Designing a minibinder against a Bacteroidota nucleotidyltransferase

The starting design is a 67-residue minibinder that meets its target, a nucleotidyltransferase from Bacteroidota, with a strand and two helices. All structures and binding effects here are model predictions, and experiments might show something different.

Target sequence: MKNLIECTKYNCQILNNHKVEYLIIGGTAVAIHGYPRLSTAPDGSLLGKHDLDFWYNPTYENYFKLLKALKDIGFESNFFDEIEPDPSKSFFKYEFEDYKLDFLPNIKGLDKFNKAYSNRLIVNLEGVELSVISYEDLITTKKFSKREKDRIDIEMLKKINQNNNNPQHTI

Starting design: NKGYLYVIYYDYEPESEEERLISKISRVLKRHLGYTIKEIEENYKIIKNWTVEELEALLKKLEKEAQ

The predicted pose of the binder on its target:
């Protein structure tokens, strides 16, 4: 059984090996911003099925790299026989036994991938580099949501950010 | 037990007419001319800086060939 940390490392290592440009978004990004050192997260809190959401750079060059990475991640070969070669319109969803993957070409409330990418949070998780949506962009994506869960995420993230008076105040 | 769900959503417009034409060309290559994704990638490297007029001409040629 894979926990959130292992699922994130597995997928991001393969994406990195193929030089895919991506940003971790959604609930995983909330967890990363709320727990700056994922290696210290309680293992028991990760027993449920996890949703890993990625925003990918919707250029053709990156799209082709992503498709090669998806094969290595474990997407079945018949998946690729019927996809359209159209990065700006391709939204990939795939469900594994232990977790779900989403790859989105665009995010409501944000403009261009490259601007968000230049502002990304880079995290080293046990030797695996993670590219994560910035705090500011994450808050922006949540503000376009009407879900109560997203409002709660915003308030939690603001409290954590407000309590950080010193760069050495990390866990 | 692996499950999968494959979904394509066409809710985003390409930024330029060049991108739209490249998308149409790549679709013809894959669906009608039997190109692999690798072959479509190599074609993209050739055409990525072409003008709209050049891309339109290529698309017309490929659509005729695919008949």
């Amino acid at each position: 059984m894979k926990n959130l940390i292992e699922c994130t490392k597995y997928n991001c290592q393969i994406l990195n090996n193929h030089k895919v440009e991506y940003l971790i978004i959604g609930g995983t990004a909330v967890a990363i911003h709320g727990y700056p050192r994922l290696s210290t997260a309680p293992d028991g809190s990760l027993l449920g099925k996890h949703d890993l959401d990625f925003w990918y750079n919707p250029t053709y060059e990156n799209y082709f790299k992503l498709l090669k990475a998806l094969k290595d991640i474990g997407f079945e070969s018949n998946f690729f026989d019927e996809i359209e070669p159209d990065p700006s319109k391709s939204f990939f969803k795939y469900e594994f036994e232990d977790y779900k993957l989403d790859f989105l070409p665009n995010i409501k409330g944000l403009d261009k991938f490259n601007k968000a990418y230049s502002n990304r949070l880079i995290v080293n998780l046990e030797g695996v580099e993670l590219s994560v949506i910035s705090y500011e962009d994450l808050i922006t994506t949540k503000k376009f949501s009407k879900r109560e869960k997203d409002r709660i995420d915003i308030e939690m993230l603001k409290k954590i950010n407000q309590n950080n008076n010193n760069p050495q105040h990390t866990i | 037990n692996k499950g999968y769900l494959y979904v394509i959503y066409y809710d985003y417009e390409p930024e330029s007419e060049e991108e739209r034409l490249i998308s149409k060309i790549s679709r013809v290559l894959k669906r009608h001319l039997g190109y692999t994704i690798k072959e479509i990638e190599e074609n993209y490297k050739i055409i990525k800086n072409w003008t709209v007029e050049e891309l339109e001409a290529l698309l017309k040629k490929l659509e005729k060939e695919a008949q």

The binder's strand lies beside the target strand that runs from S90 to E95. Its first helix faces the target loop from I83 to D86, where binder R27 and R31 form salt bridges. Its second helix rests against the target helix carrying Y60, F64 and K68. Each mutant is compared with the parent sequence, meaning the best design so far, and edits always refer to binder positions.

The first mutant, N1->Q, has much higher predicted affinity. N1, at the tip of the binder's opening loop, only grazes target E97, and Q1 has no steady partner. Nearby, binder Y6 gains a hydrogen bond to target E95 and binder V7 meets target S90, while binder G3 loses its backbone bond to E95. The benefit may come from the strand settling differently. This mutant becomes the parent sequence.

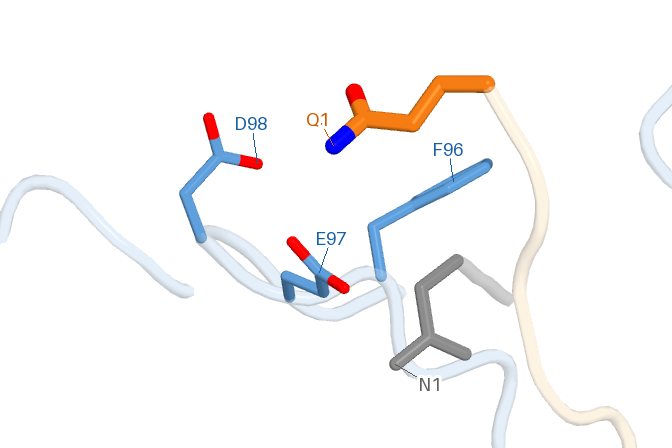
N1->Q near target F96, E97 and D98, with the old binder laid onto the new pose, the old side chain gray, the new one orange and target residues blue. Throughout, dashed lines are the polar contacts of just the one model drawn; a bond that most other predictions lack is treated as absent in the text.

I40->K, in the second helix, is predicted to diminish binding sharply. I40 rests against target F64 and P85, whereas the lysine mutant cannot be placed on the target with confidence. A charged group is probably costly between these nonpolar rings, where it would have to shed water without a compensating partner. I40 stays.

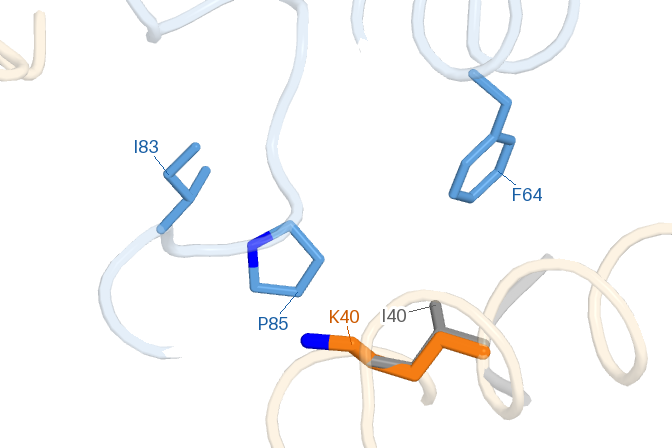
I40->K beside target F64, I83 and P85.

With V7->I, in the strand, predicted binding is weaker. Valine fits against target F79, S90 and F92, while isoleucine touches target I83 instead, and binder Y6 loses its hydrogen bond to target E95. Both side chains suit a strand, so the likely problem is that the extra carbon does not fit the same niche. The edit is dropped.

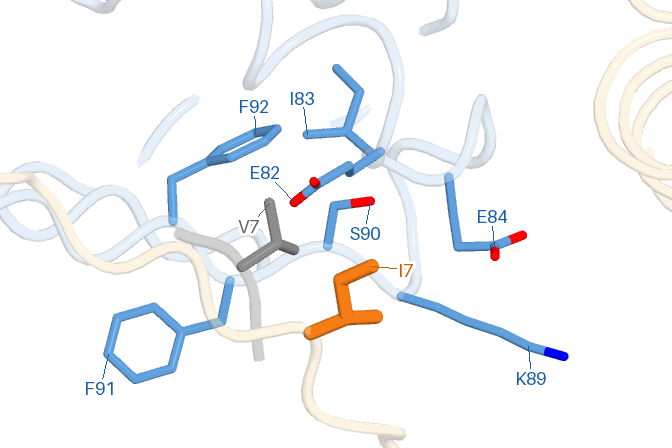
V7->I among target I83, S90 and F92.

For E41->D, predicted affinity is much lower. From the second helix, E41 lies along target F64 and forms a salt bridge with target K68; the mutant has no dependable bound structure. Aspartate keeps the charge but is a carbon shorter and less suited to helices, so it may fail to reach the lysine. The parent sequence keeps E41.

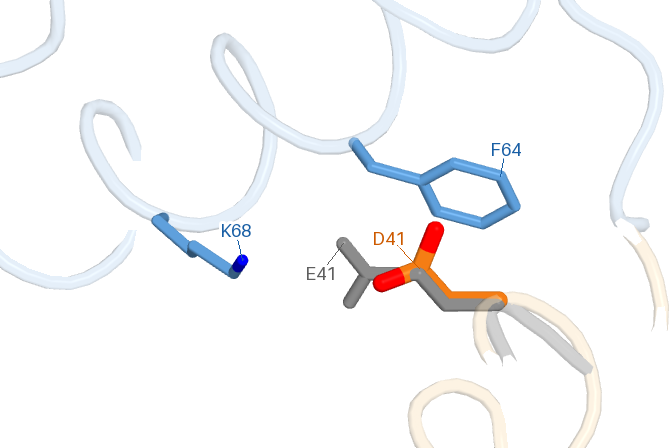
E41->D near target F64 and K68, with the mutant laid onto the earlier design's pose.

Y44->K also lies in the second helix, and its predicted binding is far weaker. The tyrosine covers target Y60, E61 and F64, and with lysine the binder's placement becomes uncertain. Although lysine could in principle pair with E61, a thin, flexible chain is probably a poor substitute for a broad ring on this aromatic surface. Y44 is retained.

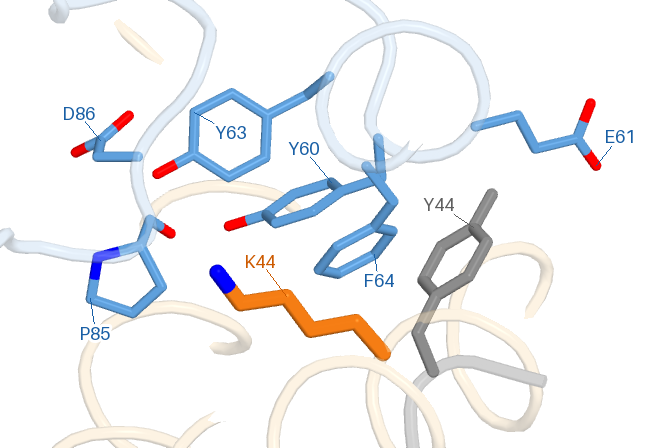
Y44->K facing target Y60, E61 and F64.

I40->L is predicted to boost binding. Leucine touches the same target residues as isoleucine, F64 and P85. Elsewhere, binder S23 meets target Y60 and binder I37 meets target L67, while binder K30 loses a contact with target D81. Unlike lysine, leucine keeps the site nonpolar, and its different branching may let the helices seat better. L40 joins the parent sequence.

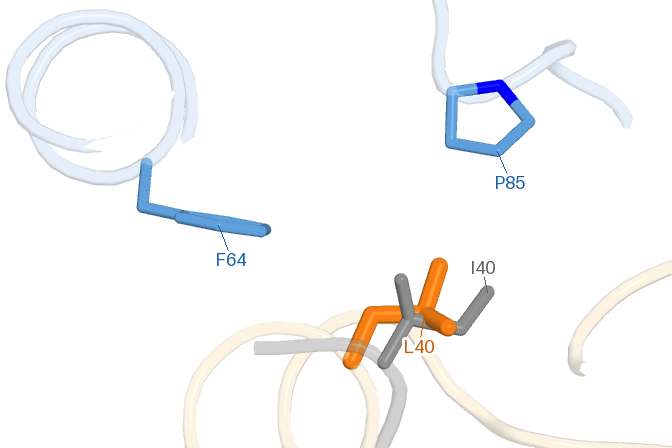
I40->L against target F64 and P85.

The strand edit Y9->E gives much lower predicted affinity. Y9 lies against target E84 and S90 and hydrogen bonds to the backbone of E84, but no reliable complex emerges with glutamate. The edit removes both the ring and a hydrogen bond donor, and it may also bring a repelling charge close to E84. It is discarded.

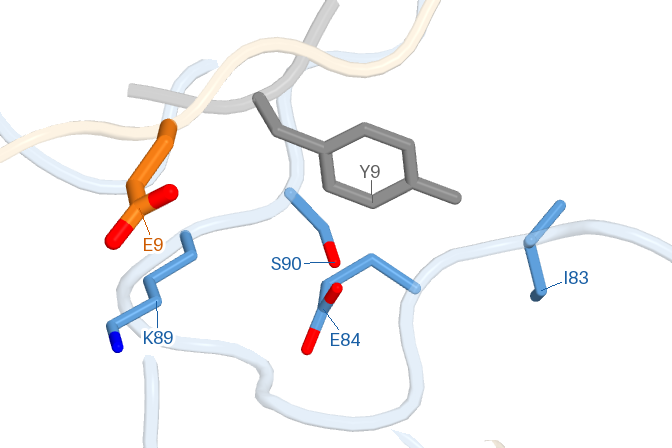
Y9->E near target E84, K89 and S90.

Y4->F leaves predicted binding essentially unchanged. Either residue pairs with target E95 through a backbone hydrogen bond at the start of the binder's strand. That bond does not involve the side chain, which plausibly explains why the hydroxyl makes little difference. The parent sequence keeps Y4.

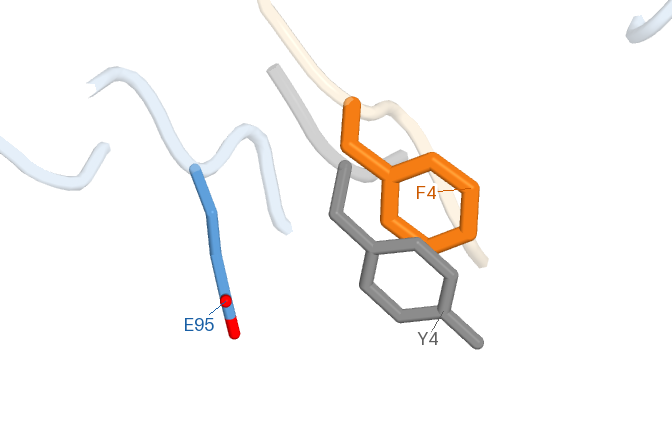
Y4->F beside target E95.

Q1->R is predicted to diminish binding greatly. In the current parent sequence, Q1 rests against target F96. Arginine only brushes F96 and target G74, and binder I37 loses its contact with target I83. The long, charged side chain finds no salt bridge, though these small changes hardly account for so large a drop. Q1 stays.

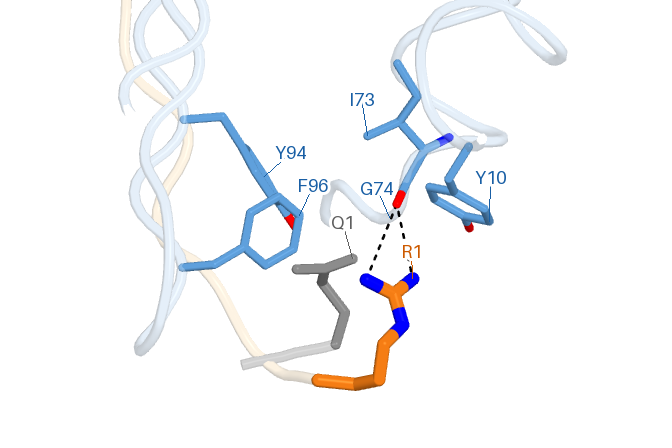
Q1->R near target G74, Y94 and F96.

With Y12->D, predicted affinity is far lower. Y12, in the loop after the strand, lies against target N106 and has a backbone hydrogen bond with target K89. Aspartate hydrogen bonds to N106 instead, and contacts from both binder helices to the target are lost. A small polar group apparently cannot replace the ring in holding this loop. The mutant is set aside.

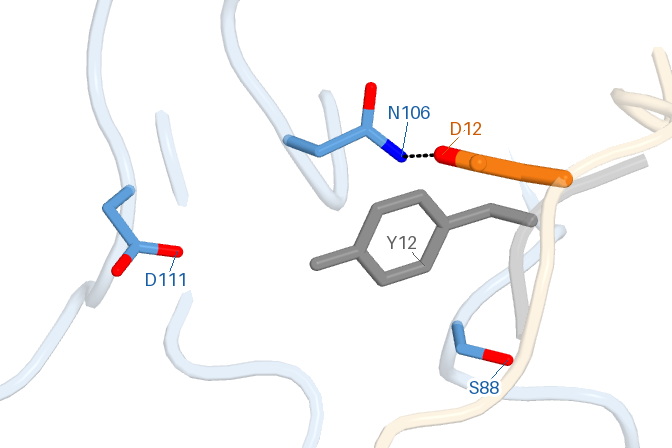
Y12->D near target S88 and N106.

The double mutant Y9->R/I37->Y has weaker predicted binding. R9 gains a salt bridge with target D86 but lacks the tyrosine's hydrogen bond to the backbone of target E84. In the second helix, I37 touches target F64, L67 and I83, whereas Y37 lies against target S77 and F80 and makes a backbone hydrogen bond with target D81. The new contacts seem not to repay the old ones, but neither edit can be blamed individually. Neither is kept.

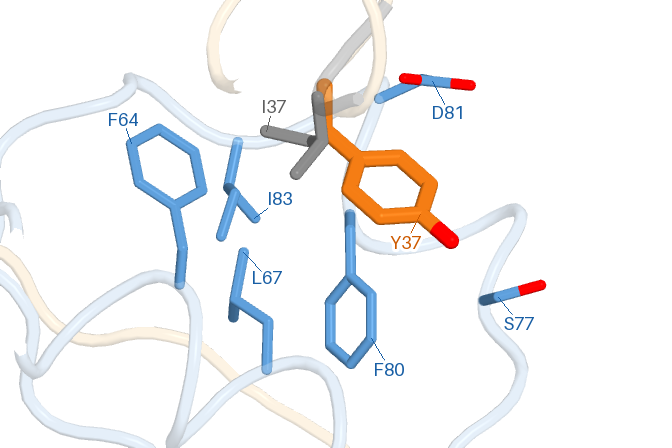
The I37->Y edit of the double mutant, among target F64, L67, S77, F80, D81 and I83.

For Y9->T, predicted binding is much weaker, and the mutant's position on the target is unresolved. Threonine has a hydroxyl and favors strands, but it is probably too short to cover target E84 and S90 or reach the E84 backbone. Since it is neutral, charge is unlikely to be the whole story at this position, and losing the ring is common to every replacement tried. Y9 remains.

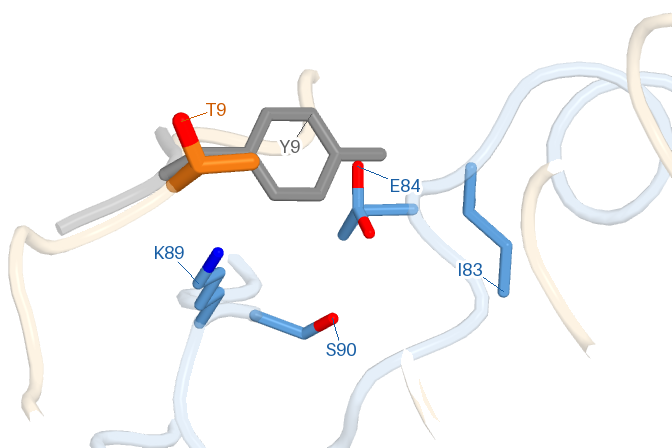
Y9->T near target E84, K89 and S90.

Q1->F lowers predicted affinity steeply. Like glutamine, phenylalanine rests against target F96, and binder L5 and I8 even gain contacts with target F92 and F91, respectively. The contacts do not explain the loss, a reminder that more contact need not mean a better design. The parent sequence is unchanged.

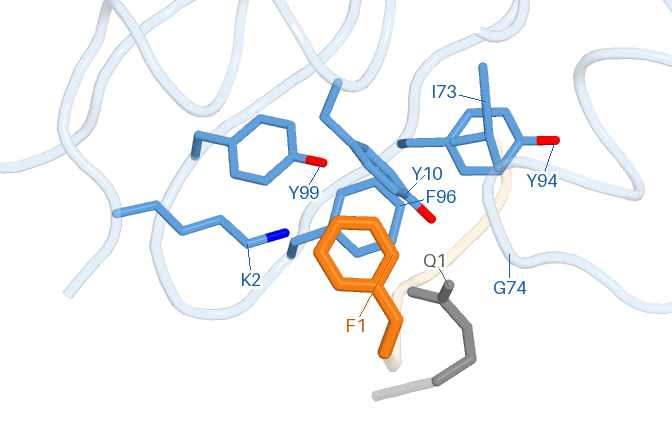
Q1->F near target G74, Y94 and F96.

K30->R, in the first helix, is predicted to diminish binding severely. K30 lies against target P85 and hydrogen bonds to the backbone of target D81 and I83. Arginine keeps these interactions and adds a bond to the backbone of target F80, while binder S23 loses touch with target Y60. Its bulkier head might displace the helix, but the contacts offer no clear explanation. Lysine is kept.

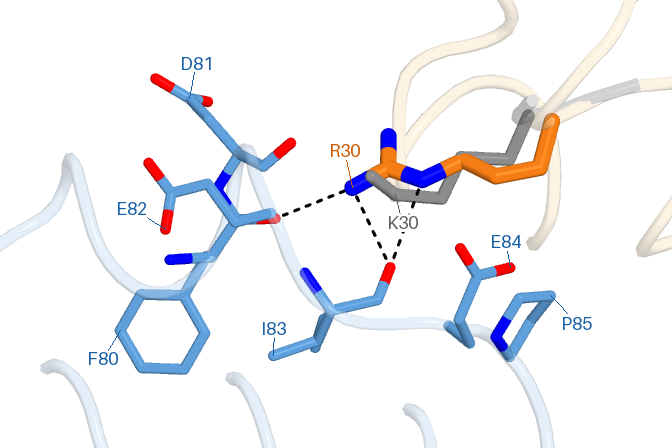
K30->R beside target F80, D81, I83 and P85.

With S23->F/R27->N, both in the first helix, predicted binding is far weaker. S23 touches target Y60 and hydrogen bonds to target D86, and R27 forms salt bridges with target E84 and D86. The mutant has no trustworthy binding arrangement. Phenylalanine may crowd the interface and asparagine gives up the positive charge, so either or both could be responsible. The pair is dropped.

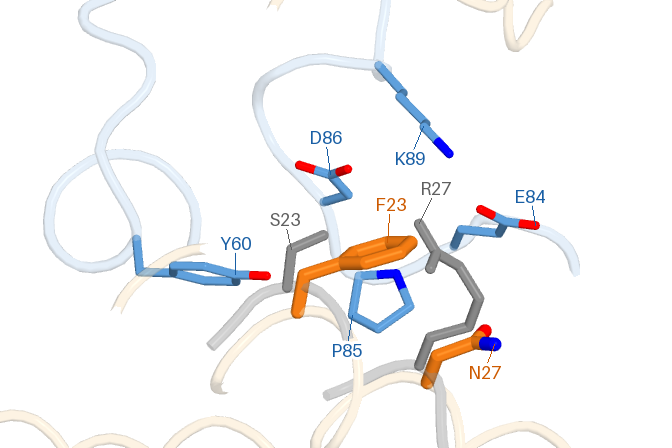
S23->F/R27->N facing target Y60, E84, P85 and D86.

E15->A/K30->S has much lower predicted affinity. E15, in a loop, only skims target K112, and alanine makes no lasting contact. S30 still touches target P85 but lacks lysine's hydrogen bonds to the backbone of target D81 and I83. Those lost bonds are the more obvious suspect, although this mutant does not separate the edits. Both are left out.

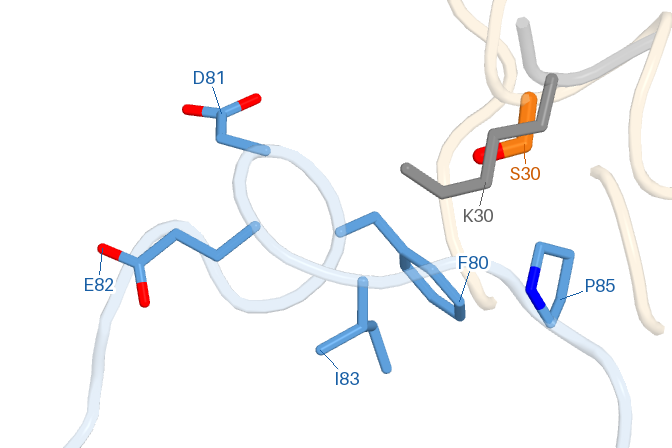
The K30->S edit of the double mutant, near target D81, I83 and P85.

Y10->F/S23->A is predicted to boost binding. Just past the strand, F10 keeps the tyrosine's backbone bond with target K89 and its contact with target F91. A23 still touches target Y60 but gives up the hydrogen bond to target D86. Binder Y9 and E13 newly engage K89, the latter through a salt bridge, and binder I8 trades target K93 for F91. Removing hydroxyls may suit these aromatic neighbors, and alanine favors helices, but the credit cannot be divided. Both edits enter the parent sequence.

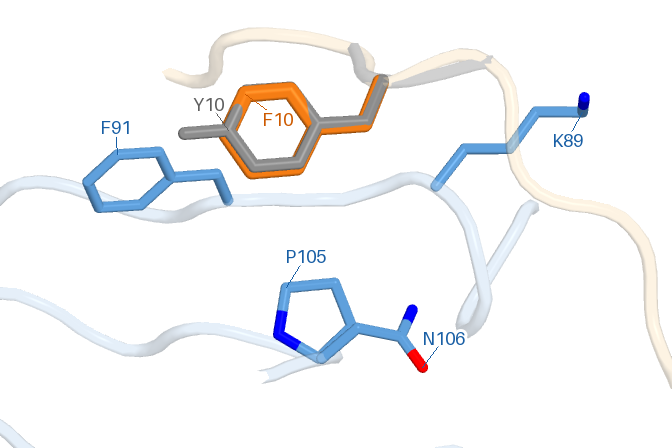
The Y10->F edit of the double mutant, beside target K89 and F91.

On this updated parent sequence, Y12->D gives far weaker predicted binding. Y12 still lies against target N106 and has its backbone bond with target K89, while the aspartate mutant yields no convincing complex. A similar loss on two backgrounds strengthens the inference that the ring helps hold this loop. Y12 stays.

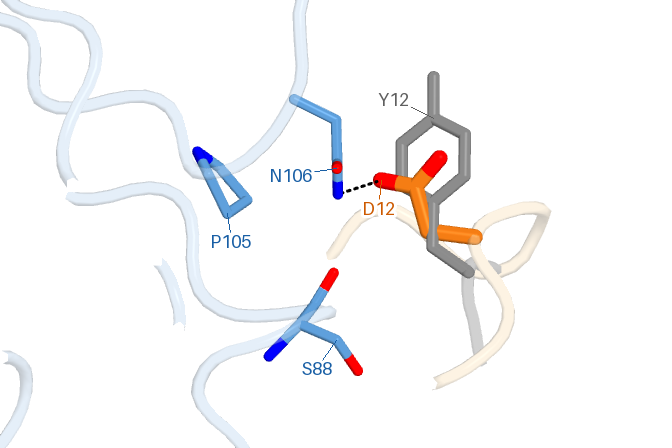
Y12->D near target S88, P105 and N106.

The best design overall carries N1->Q/Y10->F/S23->A/I40->L. Its predicted affinity is much higher than that of the starting design, and its interface is modelled with confidence.

Final design: QKGYLYVIYFDYEPESEEERLIAKISRVLKRHLGYTIKELEENYKIIKNWTVEELEALLKKLEKEAQ

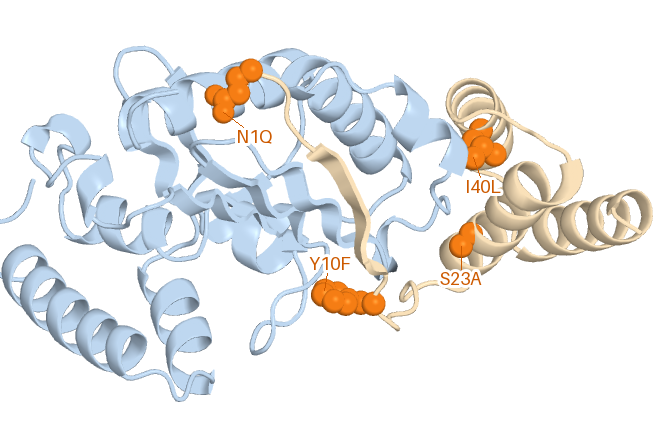
The final complex, with the target pale blue, the binder pale orange and the side chains that differ from the start as orange spheres.

Against this target, the predictions favor a binder strand whose backbone pairs along target K89 to E95. They prefer valine to isoleucine at binder position 7, against target F79 and F92, and they favor keeping Y9 by target E84 and Y12 by target N106. Tyrosine and phenylalanine serve about equally at position 4. At position 1, glutamine does best among the residues tried, for reasons that remain unclear.

In the binder's first helix, the predictions favor lysine at 30, reaching the target backbone around D81 and I83. The best design also keeps R27 and R31 opposite target D86 and E84, and has a small alanine at 23 against target Y60, though A23 is tested only together with F10. In the second helix, the favored arrangement surrounds target F64 with I37, L40 and Y44, while E41 reaches target K68.

The predictions argue against putting lysine into that nonpolar patch, replacing the rings at 9, 12 or 44 with the polar side chains tried, and placing arginine or phenylalanine at position 1. They also warn that keeping a charge is not enough, since both E41->D and K30->R are predicted to weaken binding greatly.